# Side-chain replacements in a minibinder for antibiotic biosynthesis monooxygenase

The target is antibiotic biosynthesis monooxygenase from Gammaproteobacteria.

Target sequence: MIRVIYEWQVKRENLQEFSEAWEQTTVLVREMYQGAFGSTLLQDGLKVDHLLTIARWSSEEDWRNFWSSDNPPEVTKMSKLGNLVSIKIYEELGNHISK

Starting binder: PRRREGETEEEFRERARRHYEDDVELAIQLLKKLEKLIKDAMENLKSEEAKQEIREIVKQAAEDFKNVPSEPYAIAKFIGRVWRRVNEVAQAAQ

The two are predicted to dock like this:
């Protein structure tokens, strides 16, 4: 299991539409690609225009099938509404969060 | 999309139109992605069985499309699901 952490900068007036686009992208990606387990959208508690999206994937290989270019069509609506600052990939070593 | 609190009728209609247009563009881009995958598969796969399976998937998709709502986002998702089925066959045959 891996976590892919995307850092976004999204103007305040675009936050609601960005959230809606993120929901649509998450659903679409899960339908199209094996190993996609969804995403979490987070907002910085102080810098309201700083967001993270954190995706869970079975492997980096599965994720790279989705992210095979710099601008996948599945992400275009989010990219029109926000600026992608960085992508970082982490191996999931543990998870002790209760549901 | 639903009208937001404080949003004028004009603002809502303009936002809804933008969402519709964005969904149409997404559907077009996914259709192009699917067409490229099929073309590449028919030109490059050596397995005639895999190519025939892809033809069967496309034939069934044309029939299934009759039941897809005429909403651009629903159409985009449908195209994405067809792309996945074709891609799985193409990847397995390589």
């Amino acid at each position: 299991m891996i976590r892919v952490i995307y850092e976004w900068q999204v103007k305040r007036e675009n936050l609601q539409e960005f959230s809606e686009a993120w929901e649509q992208t998450t659903v679409l990606v899960r339908e199209m690609y094996q190993g996609a387990f969804g995403s979490t959208l987070l907002q910085d508690g102080l810098k309201v225009d700083h967001l993270l999206t954190i995706a869970r994937w079975s492997s980096e290989e599965d994720w790279r099938n989705f992210w095979s270019s710099d601008n996948p069509p599945e992400v275009t609506k989010m990219s029109k509404l926000g600026n992608l600052v960085s992508i970082k990939i982490y191996e999931e070593l543990g998870n002790h969060i209760s549901k | 999309p639903r009208r937001r609190e404080g949003e004028t009728e004009e603002e809502f209609r303009e936002r809804a139109r933008r969402h519709y247009e964005d969904d149409v563009e997404l559907a077009i881009q996914l259709l192009k992605k699917l067409e490229k995958l099929i073309k590449d598969a028919m030109e490059n796969l050596k397995s005639e069985e895999a190519k025939q399976e892809i033809r069967e998937i496309v034939k069934q998709a044309a029939e299934d499309f009759k039941n897809v709502p005429s909403e651009p986002y629903a159409i985009a998702k449908f195209i994405g699901r067809v792309w996945r089925r074709v891609n799985e066959v193409a990847q397995a045959a390589q």

All structures and binding outcomes here come from computation, and none has been measured.

## 1. Arg18Lys

The starting binder is the first parent, the design a mutant must beat. What does Arg18Lys do in its first helix?

Result: The replacement is computed to be neutral and is not kept. Arg18 forms a salt bridge with target Glu17, whereas lysine finds no lasting partner, so this bridge seems to contribute little.

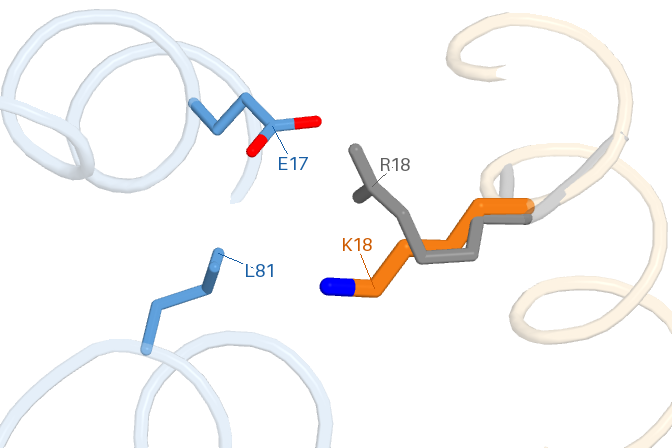
Arg18Lys near target Glu17 and Leu81, with the old side chain gray, the new one orange and target residues blue. Throughout, dashed lines are the polar contacts of just the one model drawn; the discussion ignores those that don't recur across predictions.

## 2. Lys33Arg

How does Lys33Arg, farther along helix 1, compare with the parent?

Result: This mutant is expected to be a much weaker binder. Lys33 rests against target Met32, while arginine instead hydrogen-bonds to target Tyr33 and pairs with Glu74. Binder Leu26 gains target Pro73, but binder Leu30 loses target Leu28 and Glu74, and binder Trp83 loses Met32. The new polar bonds probably cannot repay the disturbed packing.

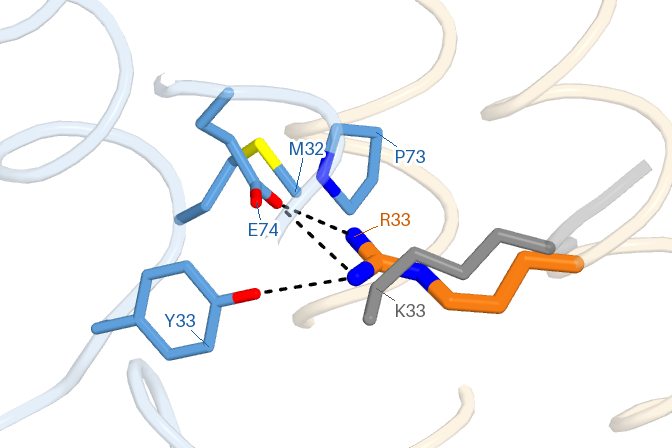
Lys33Arg with target Met32, Tyr33, Pro73 and Glu74.

## 3. Tyr73Phe

What happens when Tyr73Phe removes a hydroxyl from binder helix 3?

Result: The change is computed to be favorable, and this mutant becomes the parent. Both rings lie against target Gln24, but only tyrosine hydrogen-bonds to its backbone. That bond may be worth less than the cost of stripping water from the hydroxyl.

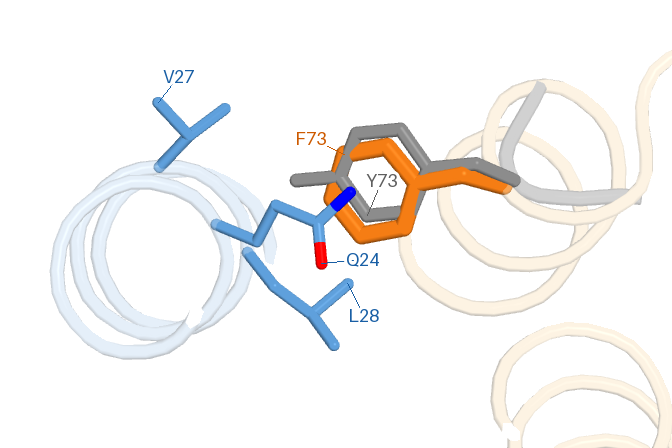
Tyr73Phe beside target Gln24, Val27 and Leu28.

## 4. Lys33Leu

How does the binder respond to a nonpolar side chain in Lys33Leu?

Result: A far weaker binder is expected. Leucine loses the contact with target Met32 and only grazes Pro73, although binder Glu25 gains a salt bridge to target Lys80. Arginine also gives up Met32, which suggests that lysine's slender, flexible chain fits this spot particularly well.

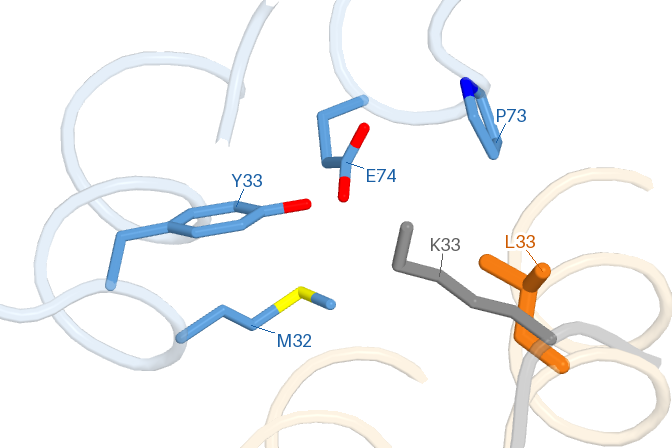
Lys33Leu with target Met32, Tyr33, Pro73 and Glu74.

## 5. Lys77Thr

What follows from shortening a side chain in binder helix 3 with Lys77Thr?

Result: Predicted binding is about the same, so the parent stays. Binder Lys77 lies against target Glu31, while threonine just brushes Leu28 and Glu31. Binder Arg81 also loses its salt bridge to Glu31. The contacts do not explain why these losses are tolerated.

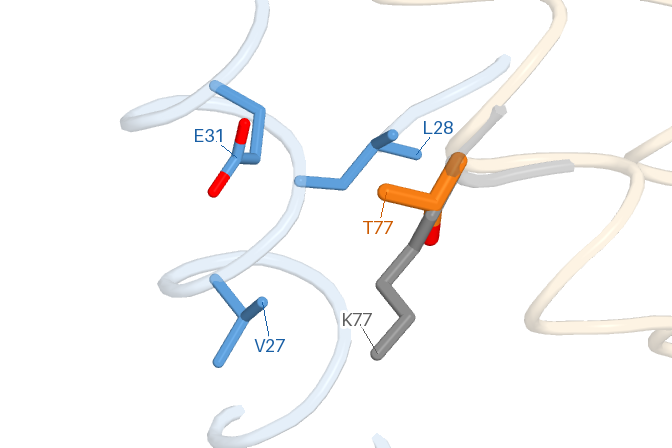
Binder Lys77Thr facing target Val27, Leu28 and Glu31.

## 6. Leu30Arg and Lys77Arg

What is the effect of placing arginines in helices 1 and 3 through Leu30Arg and Lys77Arg?

Result: The pair is computed to be strongly unfavorable. In the parent, Leu30 nestles among target Leu28, Met32, Pro73 and Glu74, and binder Lys77 meets target Glu31. The mutant cannot be placed reliably on the target. Burying a charge at the largely nonpolar Leu30 site is a plausible cause, but neither replacement is tested alone.

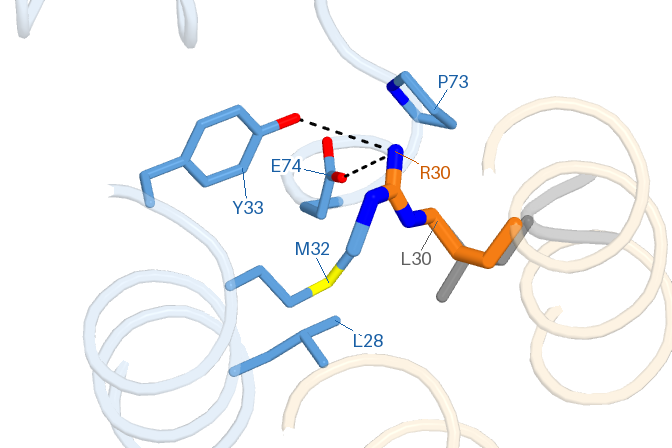
Leu30Arg with target Leu28, Met32, Tyr33, Pro73 and Glu74.

## 7. Arg81Leu

How does removing a charge from helix 3 with Arg81Leu affect the design?

Result: The mutant is expected to be a weaker binder. Leucine still touches target Glu31 but cannot form arginine's salt bridge, so charge pairing may matter here, although Lys77Thr loses the same bridge without penalty. Meanwhile, binder Arg4 loses a salt bridge to target Glu17 and gains one to Glu20.

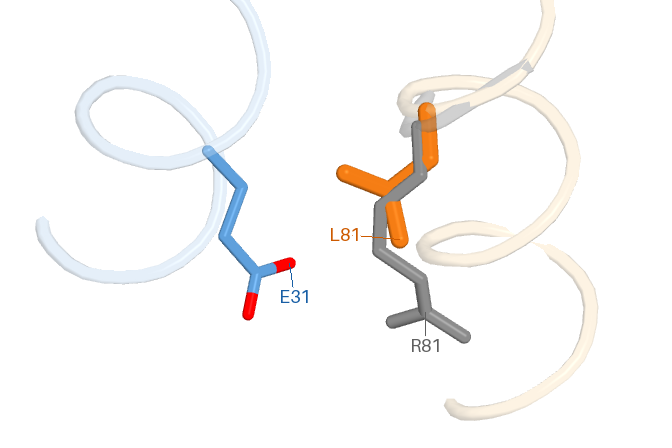
Arg81Leu next to target Glu31.

## 8. Arg84Lys

Arg84Lys keeps a positive charge in helix 3. How does it fare?

Result: It is computed to be unfavorable. Both side chains contact target Met32, but only arginine hydrogen-bonds to the backbone of target Glu31. The reach and bonding geometry of its guanidinium group probably count for more than charge alone.

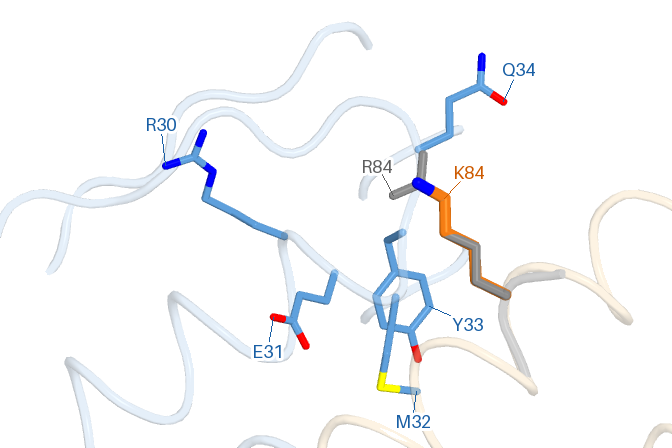
Arg84Lys along the target stretch from Arg30 to Gln34.

## 9. Arg81His and Arg84Tyr

What if both arginines become rings, through Arg81His and Arg84Tyr?

Result: A weaker binder than the parent is expected. His81 stays against target Glu31, with a hydrogen bond in place of the salt bridge. Tyr84 keeps target Met32 but lacks the bond to the Glu31 backbone. Both losses echo the single mutants, though their shares cannot be separated.

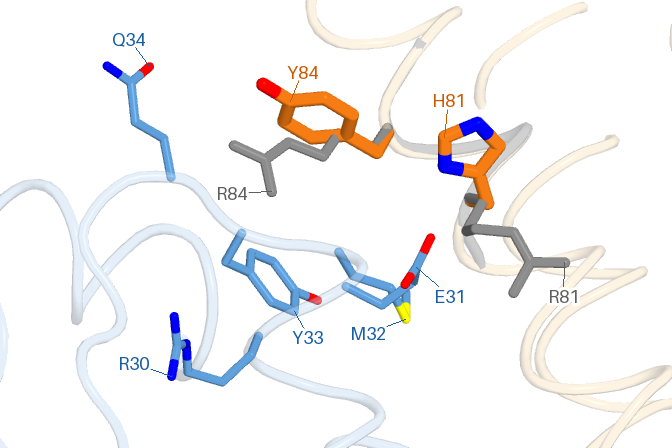
Arg81His and Arg84Tyr with target Arg30 through Gln34.

## 10. Leu26Ala

What does trimming a helix 1 side chain with Leu26Ala do?

Result: The replacement is computed to be unfavorable. Leu26 leans on target Leu28, whereas alanine makes no persistent contact. Elsewhere, binder Phe73 picks up target Val27 and Leu28, and binder Lys77 picks up Val27. With packing both lost and gained, the contacts leave the cause unsettled.

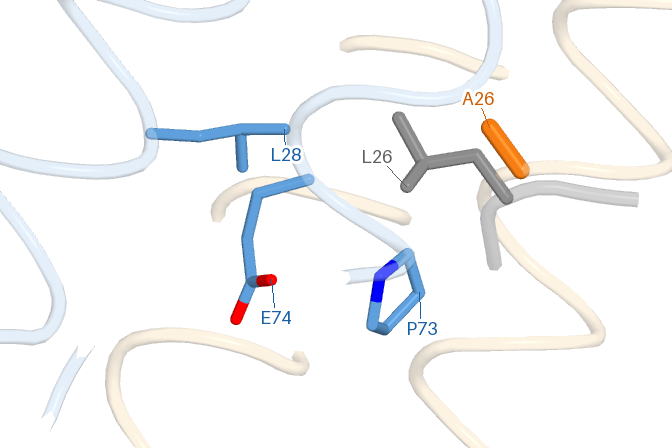
Leu26Ala near target Leu28, Pro73 and Glu74.

## 11. Lys33Arg and Lys77Phe

How does Lys33Arg behave alongside Lys77Phe in the binder?

Result: This mutant is expected to be a much weaker binder. Phe77 adds target Val27 to the existing Glu31 contact, and binder Leu26 reaches target Pro73. Arg33 again trades target Met32 for polar bonds to Tyr33 and Glu74. Given its large penalty alone, Lys33Arg is the likelier cause.

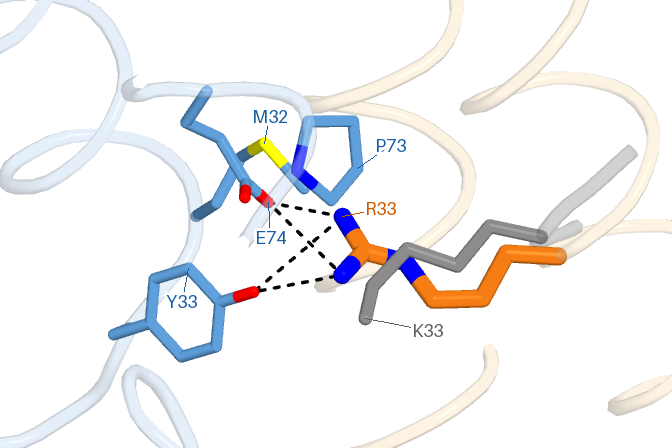
Lys33Arg among target Met32, Tyr33, Pro73 and Glu74.

## 12. His19Asn and Lys77Leu

What comes of combining His19Asn in helix 1 with Lys77Leu in helix 3?

Result: Together they are computed to be favorable, and both enter the parent. His19 touches and hydrogen-bonds to target Glu17, while Asn19 bonds to the target's own Lys77. Binder Leu77 covers target Val27 and Leu28 as well as Glu31, a good chemical match for a nonpolar side chain. Binder Arg4 also gains a salt bridge to target Glu20. Either replacement, or both, could be responsible.

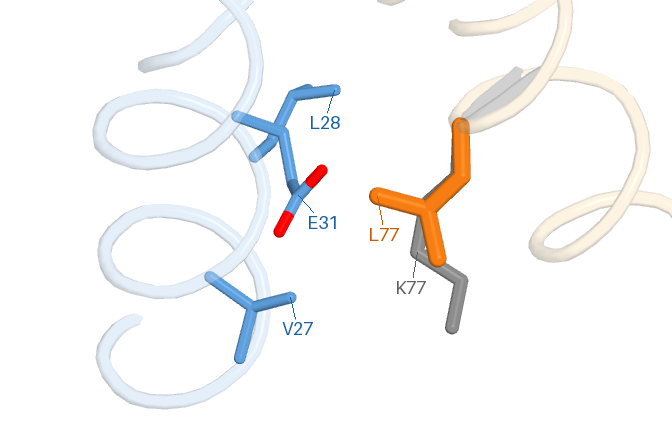
Binder Lys77Leu with target Val27, Leu28 and Glu31.

## 13. Arg17Leu

How does Arg17Leu in binder helix 1 compare with the new parent?

Result: Essentially no change in binding is predicted, and it is not kept. Neither side chain holds a contact with the target, which probably explains the indifference.

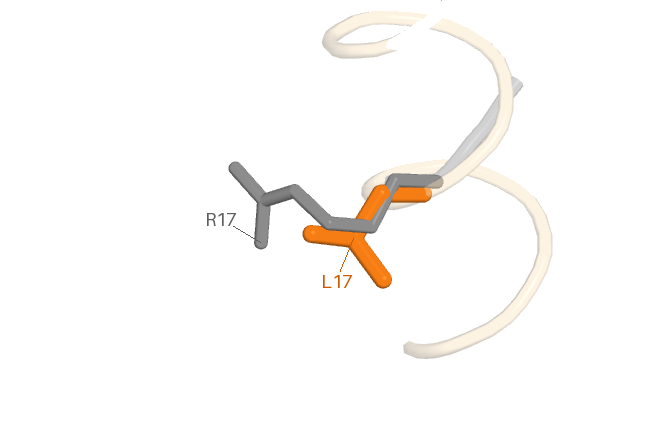
Arg17Leu, with no target residue near enough to appear.

## 14. Leu26Gly and Leu77Ile

What happens when Leu26Gly removes one side chain and Leu77Ile reshapes another?

Result: The combination is computed to be neutral, leaving the parent in place. Ile77 keeps leucine's contacts with target Val27, Leu28 and Glu31. Gly26 loses target Leu28, and binder Lys33 loses a hydrogen bond to target Tyr33. The contacts do not show why this is tolerated when Leu26Ala is not, so Leu26 cannot be called essential.

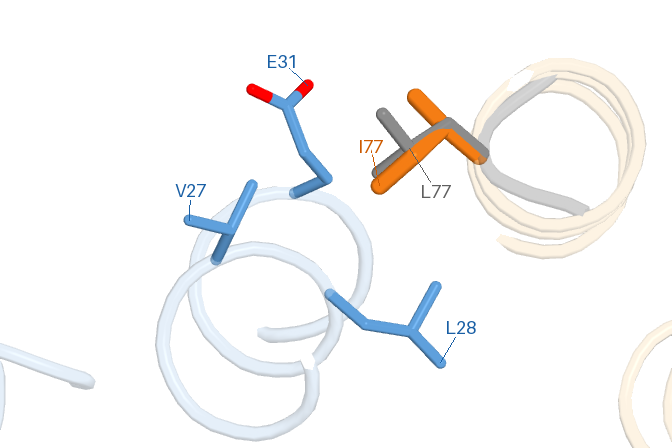
Leu77Ile facing target Val27, Leu28 and Glu31.

## 15. Arg4Tyr

What does Arg4Tyr do in the loop near the binder's N terminus?

Result: The mutant is expected to be a stronger binder and becomes the parent. Arg4 hydrogen-bonds to target Gln16 and forms salt bridges with Glu17 and Glu20. Tyrosine gives these up, keeps the packing against Gln16 and Glu17, and both lies against and hydrogen-bonds to Glu20. Binder Leu26 also gains target Pro73. A rigid ring may cover this surface at a smaller cost in flexibility than arginine.

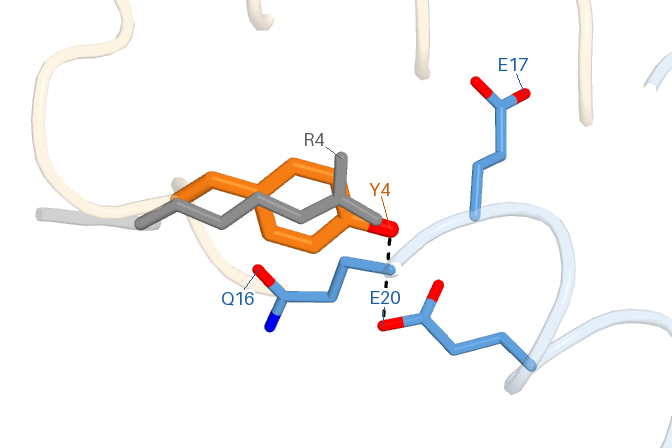
Arg4Tyr beside target Gln16, Glu17 and Glu20.

## 16. Arg2Glu

What is the effect of reversing a charge in the same loop with Arg2Glu?

Result: The reversal is computed to be neutral and is set aside. Neither residue engages the target consistently, so the charge here appears unimportant.

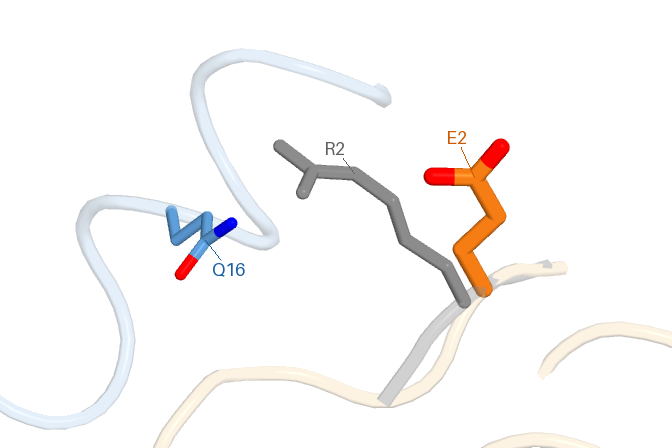
Arg2Glu with target Gln16.

## 17. Leu77Ile

How does Leu77Ile fare on its own?

Result: A binder of about equal strength is expected, and Leu77 stays. Isoleucine keeps target Leu28 and Glu31 but loses Val27, suggesting that either branched side chain covers enough of this patch.

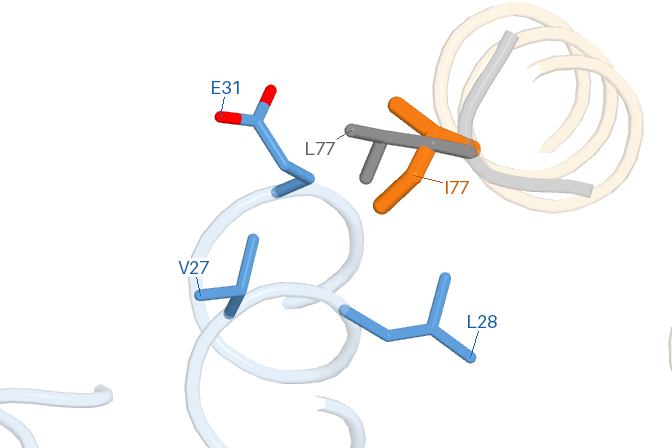
Leu77Ile near target Val27, Leu28 and Glu31.

## What the predictions favor

The best design is mutant 15, which carries Arg4Tyr, His19Asn, Tyr73Phe and Lys77Leu. It is expected to be a much stronger binder than the starting design, and its interface is predicted with confidence.

Final binder: PRRYEGETEEEFRERARRNYEDDVELAIQLLKKLEKLIKDAMENLKSEEAKQEIREIVKQAAEDFKNVPSEPFAIALFIGRVWRRVNEVAQAAQ

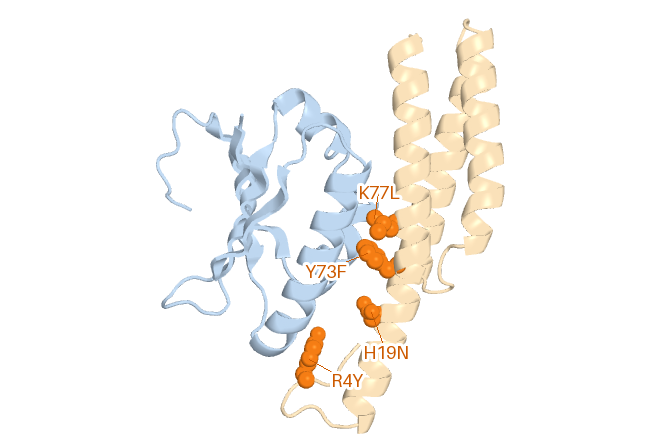
The final complex, with the target pale blue, the binder pale orange and the side chains changed from the start as orange spheres.

The predictions favor nonpolar coverage of target Gln24, Val27, Leu28 and Met32. On the binder, that means phenylalanine over tyrosine at 73, leucine or isoleucine at 77, and Leu30 and Lys33 against Met32, which the untested Trp83 also touches. Leucine is a reasonable choice at 26, although the evidence is mixed.

Around this patch, they favor binder Arg81 facing the target Glu31 side chain, binder Arg84 reaching its backbone, and binder Tyr4 across target Gln16, Glu17 and Glu20. Binder Asn19, Asp22 and Asp23 offer polar partners to target Lys77 and Lys80, though none is tested alone. Binder positions 2, 17 and 18 tolerate the replacements tried.

The predictions argue most strongly against arginine or leucine at binder position 33 and against arginines at 30 and 77 together. They also disfavor alanine at 26 and giving up Arg81 or Arg84. On this target, extra polar bonds appear to be a poor trade for packing against Met32.